# Swaps in a nanobody against an Hsp20/alpha crystallin family protein

The target is an Hsp20/alpha crystallin family protein from unclassified Halobacteriales.

Target sequence: MTDGGAEAVDVHEYDDEIRVVADVPGTSRDRIDVRCDGRAVAIRADRDGPPFVARVDLPAYVDDGSGELQFNNGVLEVTFDRDTDPANIGFH

Starting nanobody, the first template: EVQLVESGGGLVQPGGSLRLSCAASGFQLSLQNMAWFRQAPGKEREGVSGIKASRGTTYYADSVKGRFTISSDNAKNTVYLQMNSLRPEDTAVYYCARVRLRRGSFLDPAAADYWGKGTLVTVSS

Predicted complex (target, then binder):
């Protein structure tokens, strides 16, 4: 369940990866913290004014050690490798 | 740009201890699979220990289990290897690496996509 709705965080599912996209204006990359447990992503960003806080459940399991983060023009994009091998998913 | 910088190597007597550090930059450590590898003279590079920094899950080669402890400090973007009860056969250059599991298993050198420069550990009386 996501707070902040679709305009705050979008999740895109592909065959080999999951992409999370969020508009996070008024901050910088070094003030953004992204966490993932293999099935959900949490984003917190410190900024002037209220912090950005969001959590989104992923439509598929991912390798939470494969995160690639880009932040450009206020847009955060995080990708994870989709984990399609049940032996590698572990207990998620 | 991705950089991994190891430190903490040195000369130590058998039975001694060392703590290695790997300072990472250019990526957020808490989203990464990380590992330590080592290469002794005349030998192939081998996996020592790995950590999934997002959860703190750890992996060890049988030869070091119970003696070495891998950990991470995600706030400092740093991975550590605490090496206790050191033996002469632990003598090697130790490398920090970032690992991609779609490239290989955690302790497989082929799984590494970035390597540090290495830090030398010598265990000798």
């Amino acid at each position: 369940m996501t707070d902040g709705g679709a305009e705050a965080v979008d999740v895109h599912e592909y065959d080999d990866e999951i992409r999370v996209v969020a508009d996070v204006p008024g901050t910088s990359r070094d003030r953004i913290d992204v966490r993932c447990d293999g099935r959900a992503v949490a984003i917190r960003a410190d900024r002037d004014g209220p912090p950005f806080v969001a959590r989104v459940d992923l439509p598929a399991y991912v390798d939470d050690g494969s995160g690639e983060l880009q932040f450009n023009n206020g847009v955060l994009e995080v990708t994870f490798d989709r984990d399609t091998d049940p032996a590698n998913i572990g207990f998620h | 740009e991705v950089q991994l910088v190891e430190s903490g190597g040195g000369l130590v007597q058998p039975g001694g201890s060392l703590r290695l550090s790997c300072a990472a930059s250019g990526f957020q450590l808490s989203l990464q699979n990380m590992a330590w590898f080592r290469q002794a003279p005349g030998k192939e590079r081998e996996g020592v220990s790995g950590i999934k920094a997002s959860r703190g899950t750890t992996y060890y080669a049988d030869s070091v289990k119970g003696r070495f402890t891998i950990s991470s400090d995600n706030a400092k973007n740093t991975v550590y290897l605490q090496m206790n009860s050191l033996r002469p056969e632990d003598t090697a250059v130790y490398y920090c690496a970032r690992v991609r599991l779609r490239r290989g298993s955690f302790l497989d050198p082929a799984a590494a996509d970035y390597w540090g420069k290495g830090t030398l550990v010598t265990v000798s009386s």

The structures and the outcomes below all come from computer models, and no experiment has yet checked any of them.

## L31Q

The first mutant carried a single swap in CDR1, L31Q, and it is predicted to weaken binding severely. In the template, the binder's Leu31 packed against the target's Val34, Gly67 and Phe80, while its backbone hydrogen-bonded with the backbone of Ser66 and Gly67. With Gln31 the model could no longer place the binder with confidence, so none of those contacts can be counted on. A likely reason is polarity: glutamine is a poor substitute for a greasy side chain resting on valine and phenylalanine. The template stayed as it was.

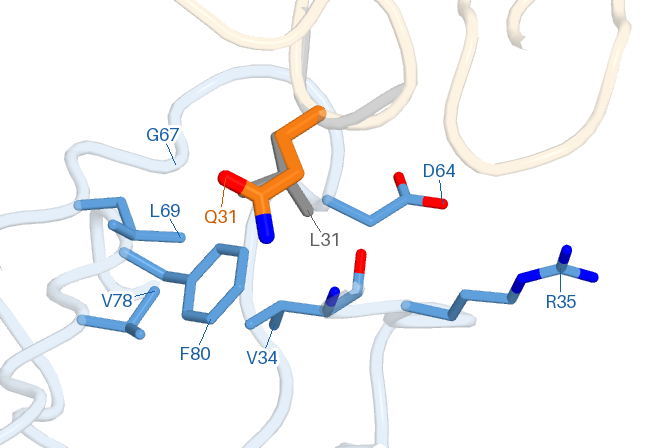
Close-up of L31Q laid onto the earlier design's pose, with the old side chain in gray, the new one in orange and target residues including Val34, Gly67 and Phe80 in blue. The close-ups each come from a single predicted structure, whose polar contacts are dashed; the text goes by what most predictions agree on, which may be fewer bonds.

## Q28Y and L31P

Two CDR1 swaps came together in this mutant, Q28Y and L31P. The modelled interface deteriorated badly. The binder's Gln28 had used its side chain to hydrogen-bond with the target's Asp33 and with the backbone of Val34, and Leu31 had made the contacts described above. Neither Tyr28 nor Pro31 could be placed reliably. Proline lacks the backbone N-H that other residues have, which may have cost some of the backbone pairing at position 31, but the pair was never split, so the blame can't be assigned. The template was kept.

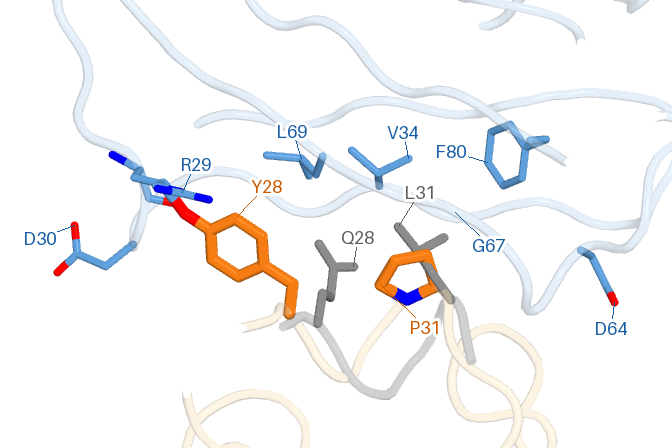
Close-up of Q28Y and L31P, with target residues including Val34, Gly67, Leu69 and Phe80.

## N33K

N33K, also in CDR1, is predicted to weaken binding by a wide margin. The template's Asn33 hydrogen-bonded through its side chain to the target's Asp63, and it both packed on Gly65 and paired with it backbone to backbone. One might expect a lysine to do well beside Asp63 and Asp64, yet the model found no dependable placement for this mutant. Lysine is longer than asparagine, and it may simply be too big for a spot this close to the target's backbone. The swap was not carried forward.

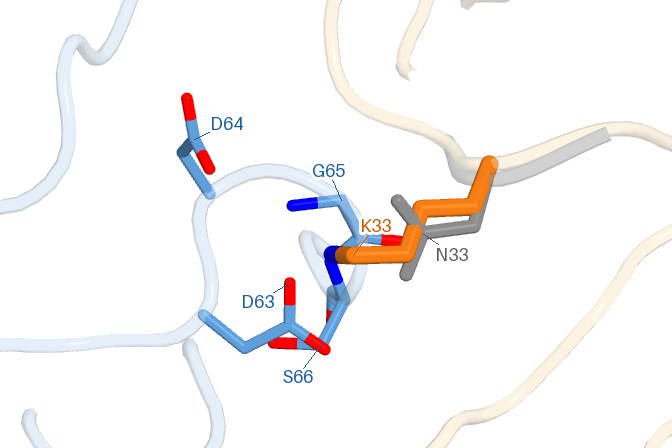
Close-up of N33K laid onto the earlier design's pose, with the target's Asp63, Asp64, Gly65 and Ser66.

## L31S

Back at position 31, the swap was L31S, and the modelled interface again deteriorated drastically. Serine is both smaller and more polar than leucine, so it offers little to the target's Val34 and Phe80. As with Gln31, the predicted pose was too uncertain to read any contacts from it. Loss of greasy surface is the simplest explanation that covers both mutants. The template did not change.

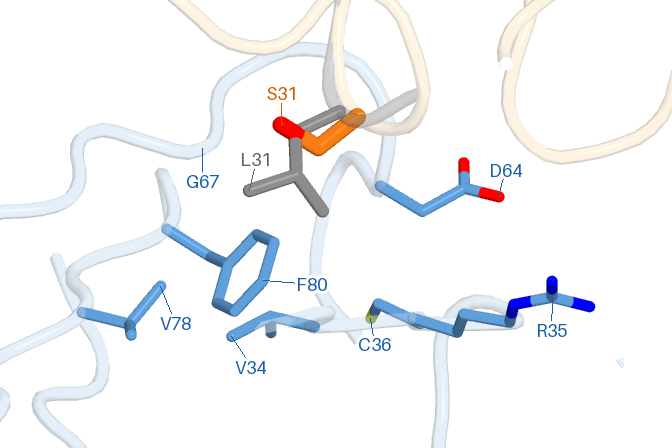
Close-up of L31S laid onto the earlier design's pose, with target residues including Val34, Gly67 and Phe80.

## K52L and S54E

This mutant changed two CDR2 residues, K52L and S54E, and is predicted to weaken binding, though less drastically than the mutants before it. The template's Lys52 formed salt bridges with the target's Asp63 and Asp64; Leu52 held no lasting contact with the target at all. Ser54 had hydrogen-bonded to Asp64 and packed on it, whereas Glu54 turned to the target's Arg35, packing on it and forming a salt bridge. The new salt bridge evidently did not make up for what was lost. Giving up a positive charge beside two aspartates is a plausible cause, but the two swaps were not tested apart. The template stood.

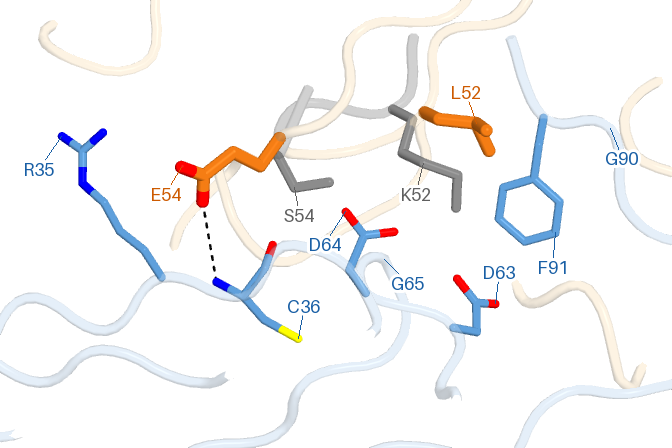
Close-up of K52L and S54E, with target residues including Arg35, Asp63 and Asp64.

## S54Q

With S54Q, a single swap in CDR2, the modelled interface improved, and the mutant became the new template. The contacts don't explain why. Ser54 had a hydrogen bond to the target's Asp64 and packed on it; Gln54 made only glancing contact with Arg35, Cys36 and Asp64. Glutamine is longer and still polar, so it has more reach than serine, but in this model that reach was not yet turned into a definite bond.

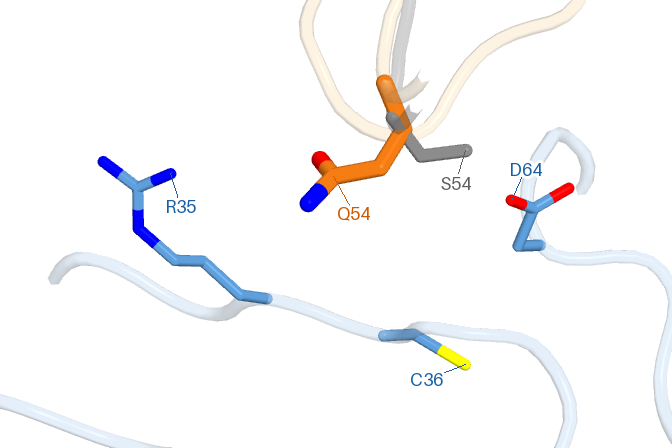
Close-up of S54Q, with the target's Arg35, Cys36 and Asp64.

## R100K

R100K swapped one positive side chain for another in CDR3, and it is predicted to weaken binding. The template's Arg100 did three things: it formed a salt bridge with the target's Glu68, hydrogen-bonded through its side chain to the backbone of Gly65, and packed on Ser66. Lys100 kept only the salt bridge. The likely lesson is that charge alone falls short here, since arginine has more hydrogen-bonding groups than lysine and can serve two partners at once. The template, with Arg100, was retained.

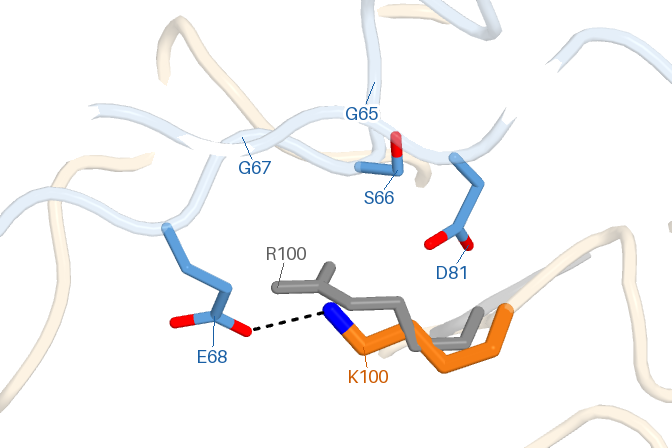
Close-up of R100K, with target residues including Gly65, Ser66 and Glu68.

## L31I and N33D

Two CDR1 swaps, L31I and N33D, were made together, and the modelled interface deteriorated sharply. Ile31 held on to most of what Leu31 had: packing on the target's Val34, Gly67 and Phe80, and the backbone pairing with Ser66 and Gly67. Only the packing on Leu69 went. At position 33 the binder's new aspartate kept its backbone pairing and packing with Gly65, but lost the side-chain hydrogen bond to the target's Asp63 and now sat near Asp63 and Asp64 with the same negative charge. Elsewhere, the binder's Arg100 gained a salt bridge with Asp81 and lost its hydrogen bond to the backbone of Gly65. Repulsion between like charges looks the likelier culprit, though the pair leaves that unproven. The template was unchanged.

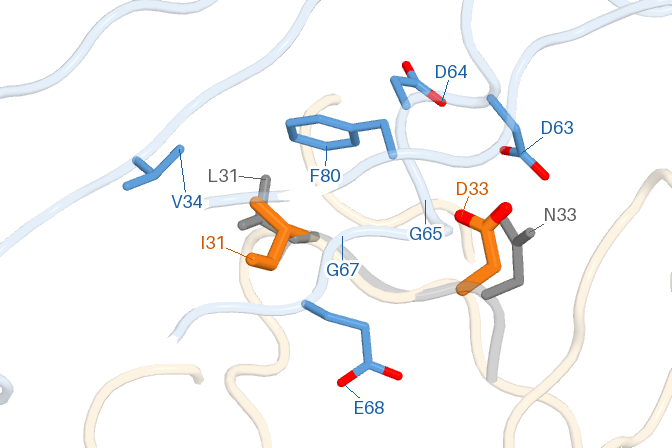
Close-up of L31I and N33D, with target residues including Val34, Asp63, Asp64 and Phe80.

## S30D and Y59D

This mutant put two aspartates into the binder, S30D in CDR1 and Y59D in CDR2. It is predicted to strengthen binding, and it became the template. Little in the direct contacts would suggest so. Ser30 had only brushed the target's Val34, and Asp30 came close to the target's Asp33, a like charge. Tyr59 had made no lasting contact, and Asp59 made only a faint one with Phe91. The visible gains lay elsewhere: the binder's Gln54 now hydrogen-bonded through its side chain to the backbone of Val34 and Cys36, and the backbone of Leu101 hydrogen-bonded to Asp63. Those bonds may account for the improvement, but which swap brought them about is unknown.

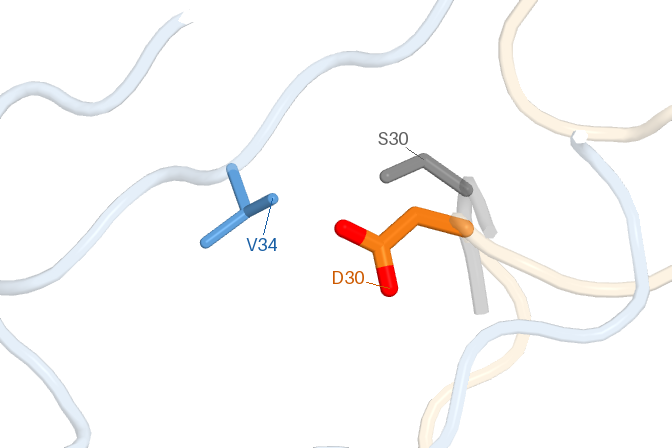
Close-up of S30D, with the target's Val34.

## L101I

L101I, in CDR3, is predicted to weaken binding. Leu101 in the template packed on the target's Asp63 and hydrogen-bonded to it through its backbone; Ile101 kept the packing and lost the bond. The two side chains are equally greasy and much the same size, so the missing hydrogen bond is the most likely reason. Leu101 stayed in the template.

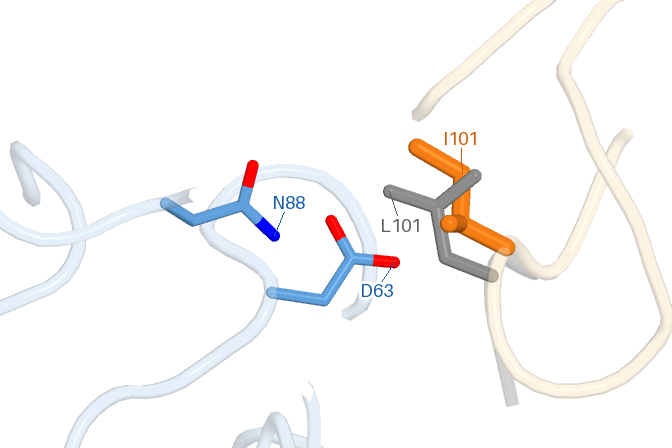
Close-up of L101I, with the target's Asp63 and Asn88.

## L101K

At the same CDR3 position, L101K improved the modelled interface and was carried forward as the new template. Lys101 kept the backbone hydrogen bond to the target's Asp63 and gave up the packing there. In return its side chain formed a salt bridge with Asp83, hydrogen-bonded to the backbone of Asp85 and Asn88, and packed on Asp83, Asn88 and Gly90. A long, positive side chain probably suits this acidic stretch better than a greasy one. Neighbours gained as well: the binder's Lys52 now packed on Ile89, and Asp59 packed on Phe91 and hydrogen-bonded to His92.

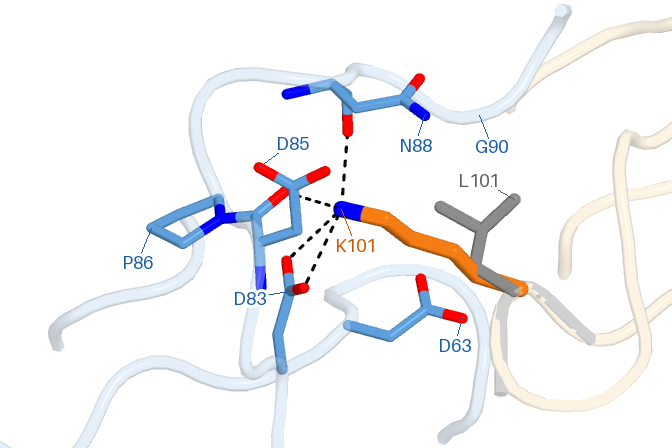
Close-up of L101K, with target residues including Asp63, Asp83, Asp85, Asn88 and Gly90.

## L31R

L31R returned to CDR1 and is predicted to weaken binding severely. In this template Leu31 packed on the target's Val34, Gly67 and Leu69 and kept its backbone pairing with Ser66 and Gly67. The model could not settle on a pose with Arg31. A charged side chain has little to gain against valine and leucine, which probably explains the result. The template kept its leucine.

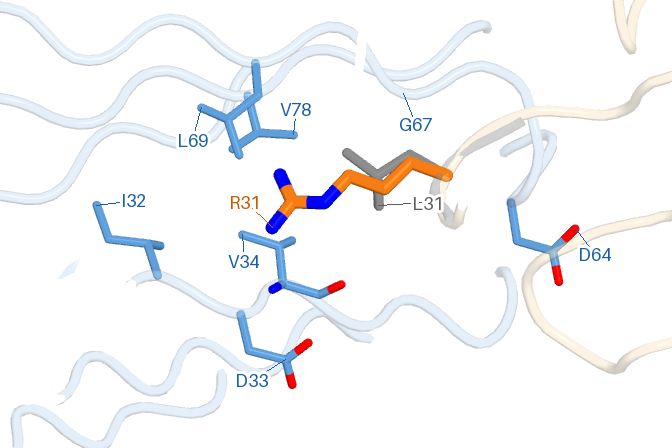
Close-up of L31R laid onto the earlier design's pose, with target residues including Val34, Gly67 and Leu69.

## L31S, on the later template

L31S had failed on the starting design, and on the improved one the modelled interface collapsed just as heavily. Again no trustworthy pose emerged for Ser31, so the contacts with the target's Val34, Gly67 and Leu69 can't be assumed to survive. The gains made elsewhere in the binder did not compensate for a small, polar residue here. Leu31 remained.

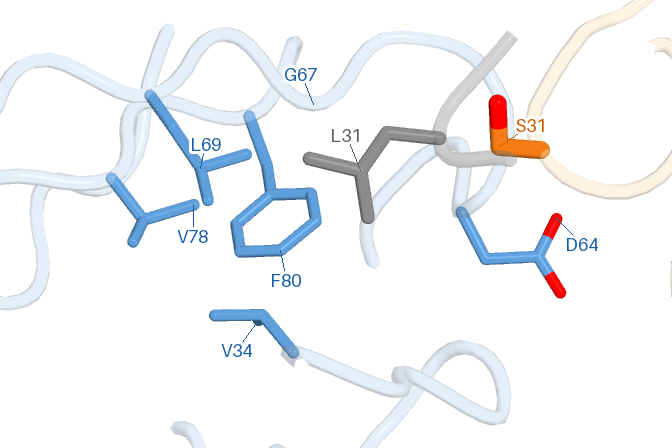
Close-up of L31S on the later template, with target residues including Val34, Gly67 and Leu69.

## K101R

K101R kept the positive charge in CDR3, yet it is predicted to weaken binding by a large margin. Arg101 retained the salt bridge with the target's Asp83 and the backbone hydrogen bond to Asp63, and it packed on Asp63. It lost the side-chain hydrogen bonds to the backbone of Asp85 and Asn88, along with the packing on Asp83, Asn88 and Gly90. Other binder residues slipped too: Leu31 no longer packed on Val34, Asn33 lost a side-chain hydrogen bond to the backbone of Gly65, and Lys52 lost its packing on Ile89. Arginine's bulkier head group may fit less well among these residues. The template kept Lys101.

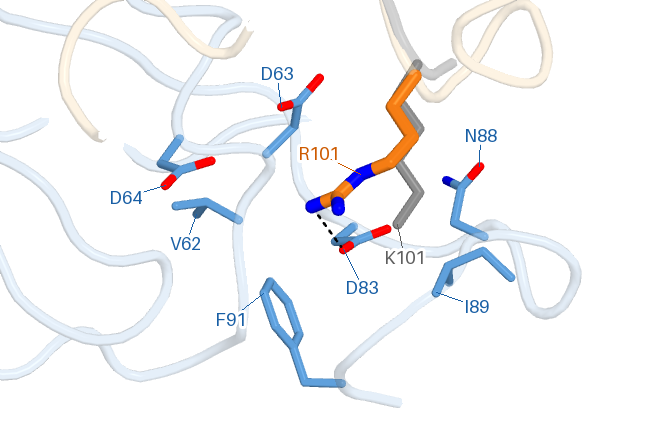
Close-up of K101R, with target residues including Asp63, Asp83, Asn88 and Ile89.

## D59Y

D59Y put the original tyrosine back into CDR2, and the modelled interface deteriorated greatly. Tyr59 still packed on the target's Phe91, but the hydrogen bond that Asp59 had made to His92 was gone. Also missing were Asn33's side-chain bond to the backbone of Gly65, Lys52's packing on Ile89 and Gln54's bond to the backbone of Val34. Aromatic contact with Phe91 was apparently no replacement for a small acidic partner to His92. Asp59 was kept.

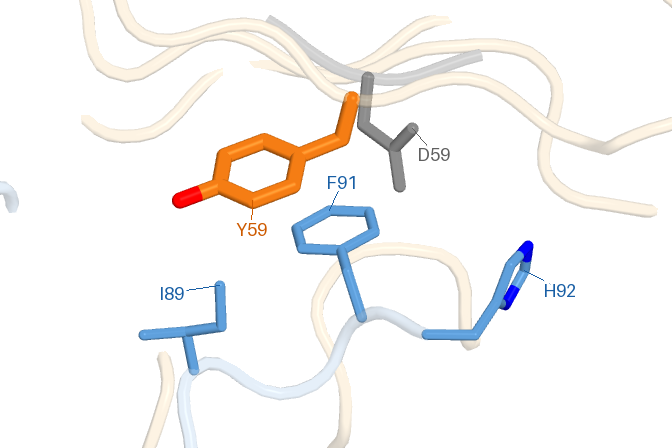
Close-up of D59Y, with the target's Ile89, Phe91 and His92.

## R100A

R100A cut the CDR3 arginine down to a methyl group, and it is predicted to weaken binding drastically. Arg100 had its salt bridge with the target's Glu68, its hydrogen bond to the backbone of Gly65 and its packing on Ser66. Alanine can supply neither the charge nor the side-chain hydrogen bond, and the model found no convincing pose without them. The template was left unchanged.

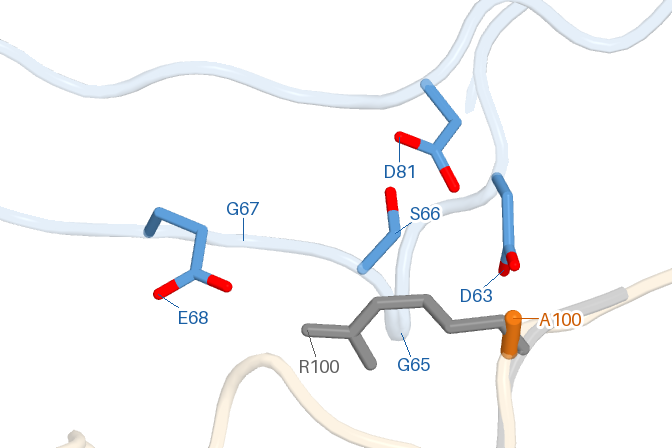
Close-up of R100A laid onto the earlier design's pose, with target residues including Gly65, Ser66 and Glu68.

## The final design

The overall best is the template that L101K produced. It carries S30D, S54Q, Y59D and L101K, and is predicted to bind far more strongly than the starting nanobody.

Final nanobody: EVQLVESGGGLVQPGGSLRLSCAASGFQLDLQNMAWFRQAPGKEREGVSGIKAQRGTTDYADSVKGRFTISSDNAKNTVYLQMNSLRPEDTAVYYCARVRKRRGSFLDPAAADYWGKGTLVTVSS

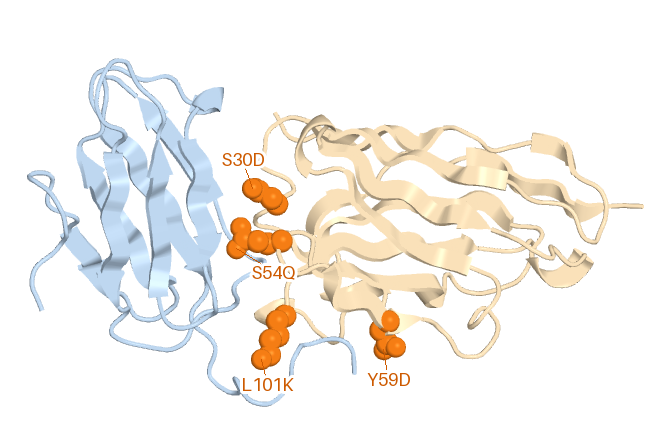
The whole final complex, with the target in pale blue, the binder in pale orange and the side chains that differ from the start shown as orange spheres.

## What this target wants from a binder

The predictions favor a greasy anchor at position 31 of the binder, set against the target's Val34, Gly67 and Leu69. Leucine is the one to keep: glutamine, serine and arginine each did great harm alone, while proline and isoleucine failed only in company, so their own effects are less certain.

Position 33 favors asparagine, neutral and compact, beside Asp63 and Gly65. Lysine failed there by itself; aspartate failed as part of a pair.

In CDR3, position 100 calls for arginine. Lysine kept the charge and still lost ground, and alanine lost far more. Position 101 favors lysine, which reaches Asp83, Asp85 and Asn88; leucine, isoleucine and arginine all fared worse, so neither greasiness nor positive charge alone is enough.

In CDR2, glutamine at 54 beat serine, for reasons the contacts leave open. Aspartate at 59 suits His92 and clearly beat tyrosine once Lys101 was in place. Lys52 is worth keeping near Asp63 and Asp64, though its loss was tested only alongside another swap. The value of Asp30 is unresolved, since it arrived with Asp59 and sits near the target's Asp33.

Arg55, Arg98 and Arg102 were never varied, but their salt bridges with Asp64, Glu68 and Asp81 fit the same pattern: much of this surface is acidic and favors well-placed positive side chains. What to avoid is polar or charged residues at 31, a new negative charge facing Asp63 and Asp64, and the assumption that lysine and arginine are interchangeable.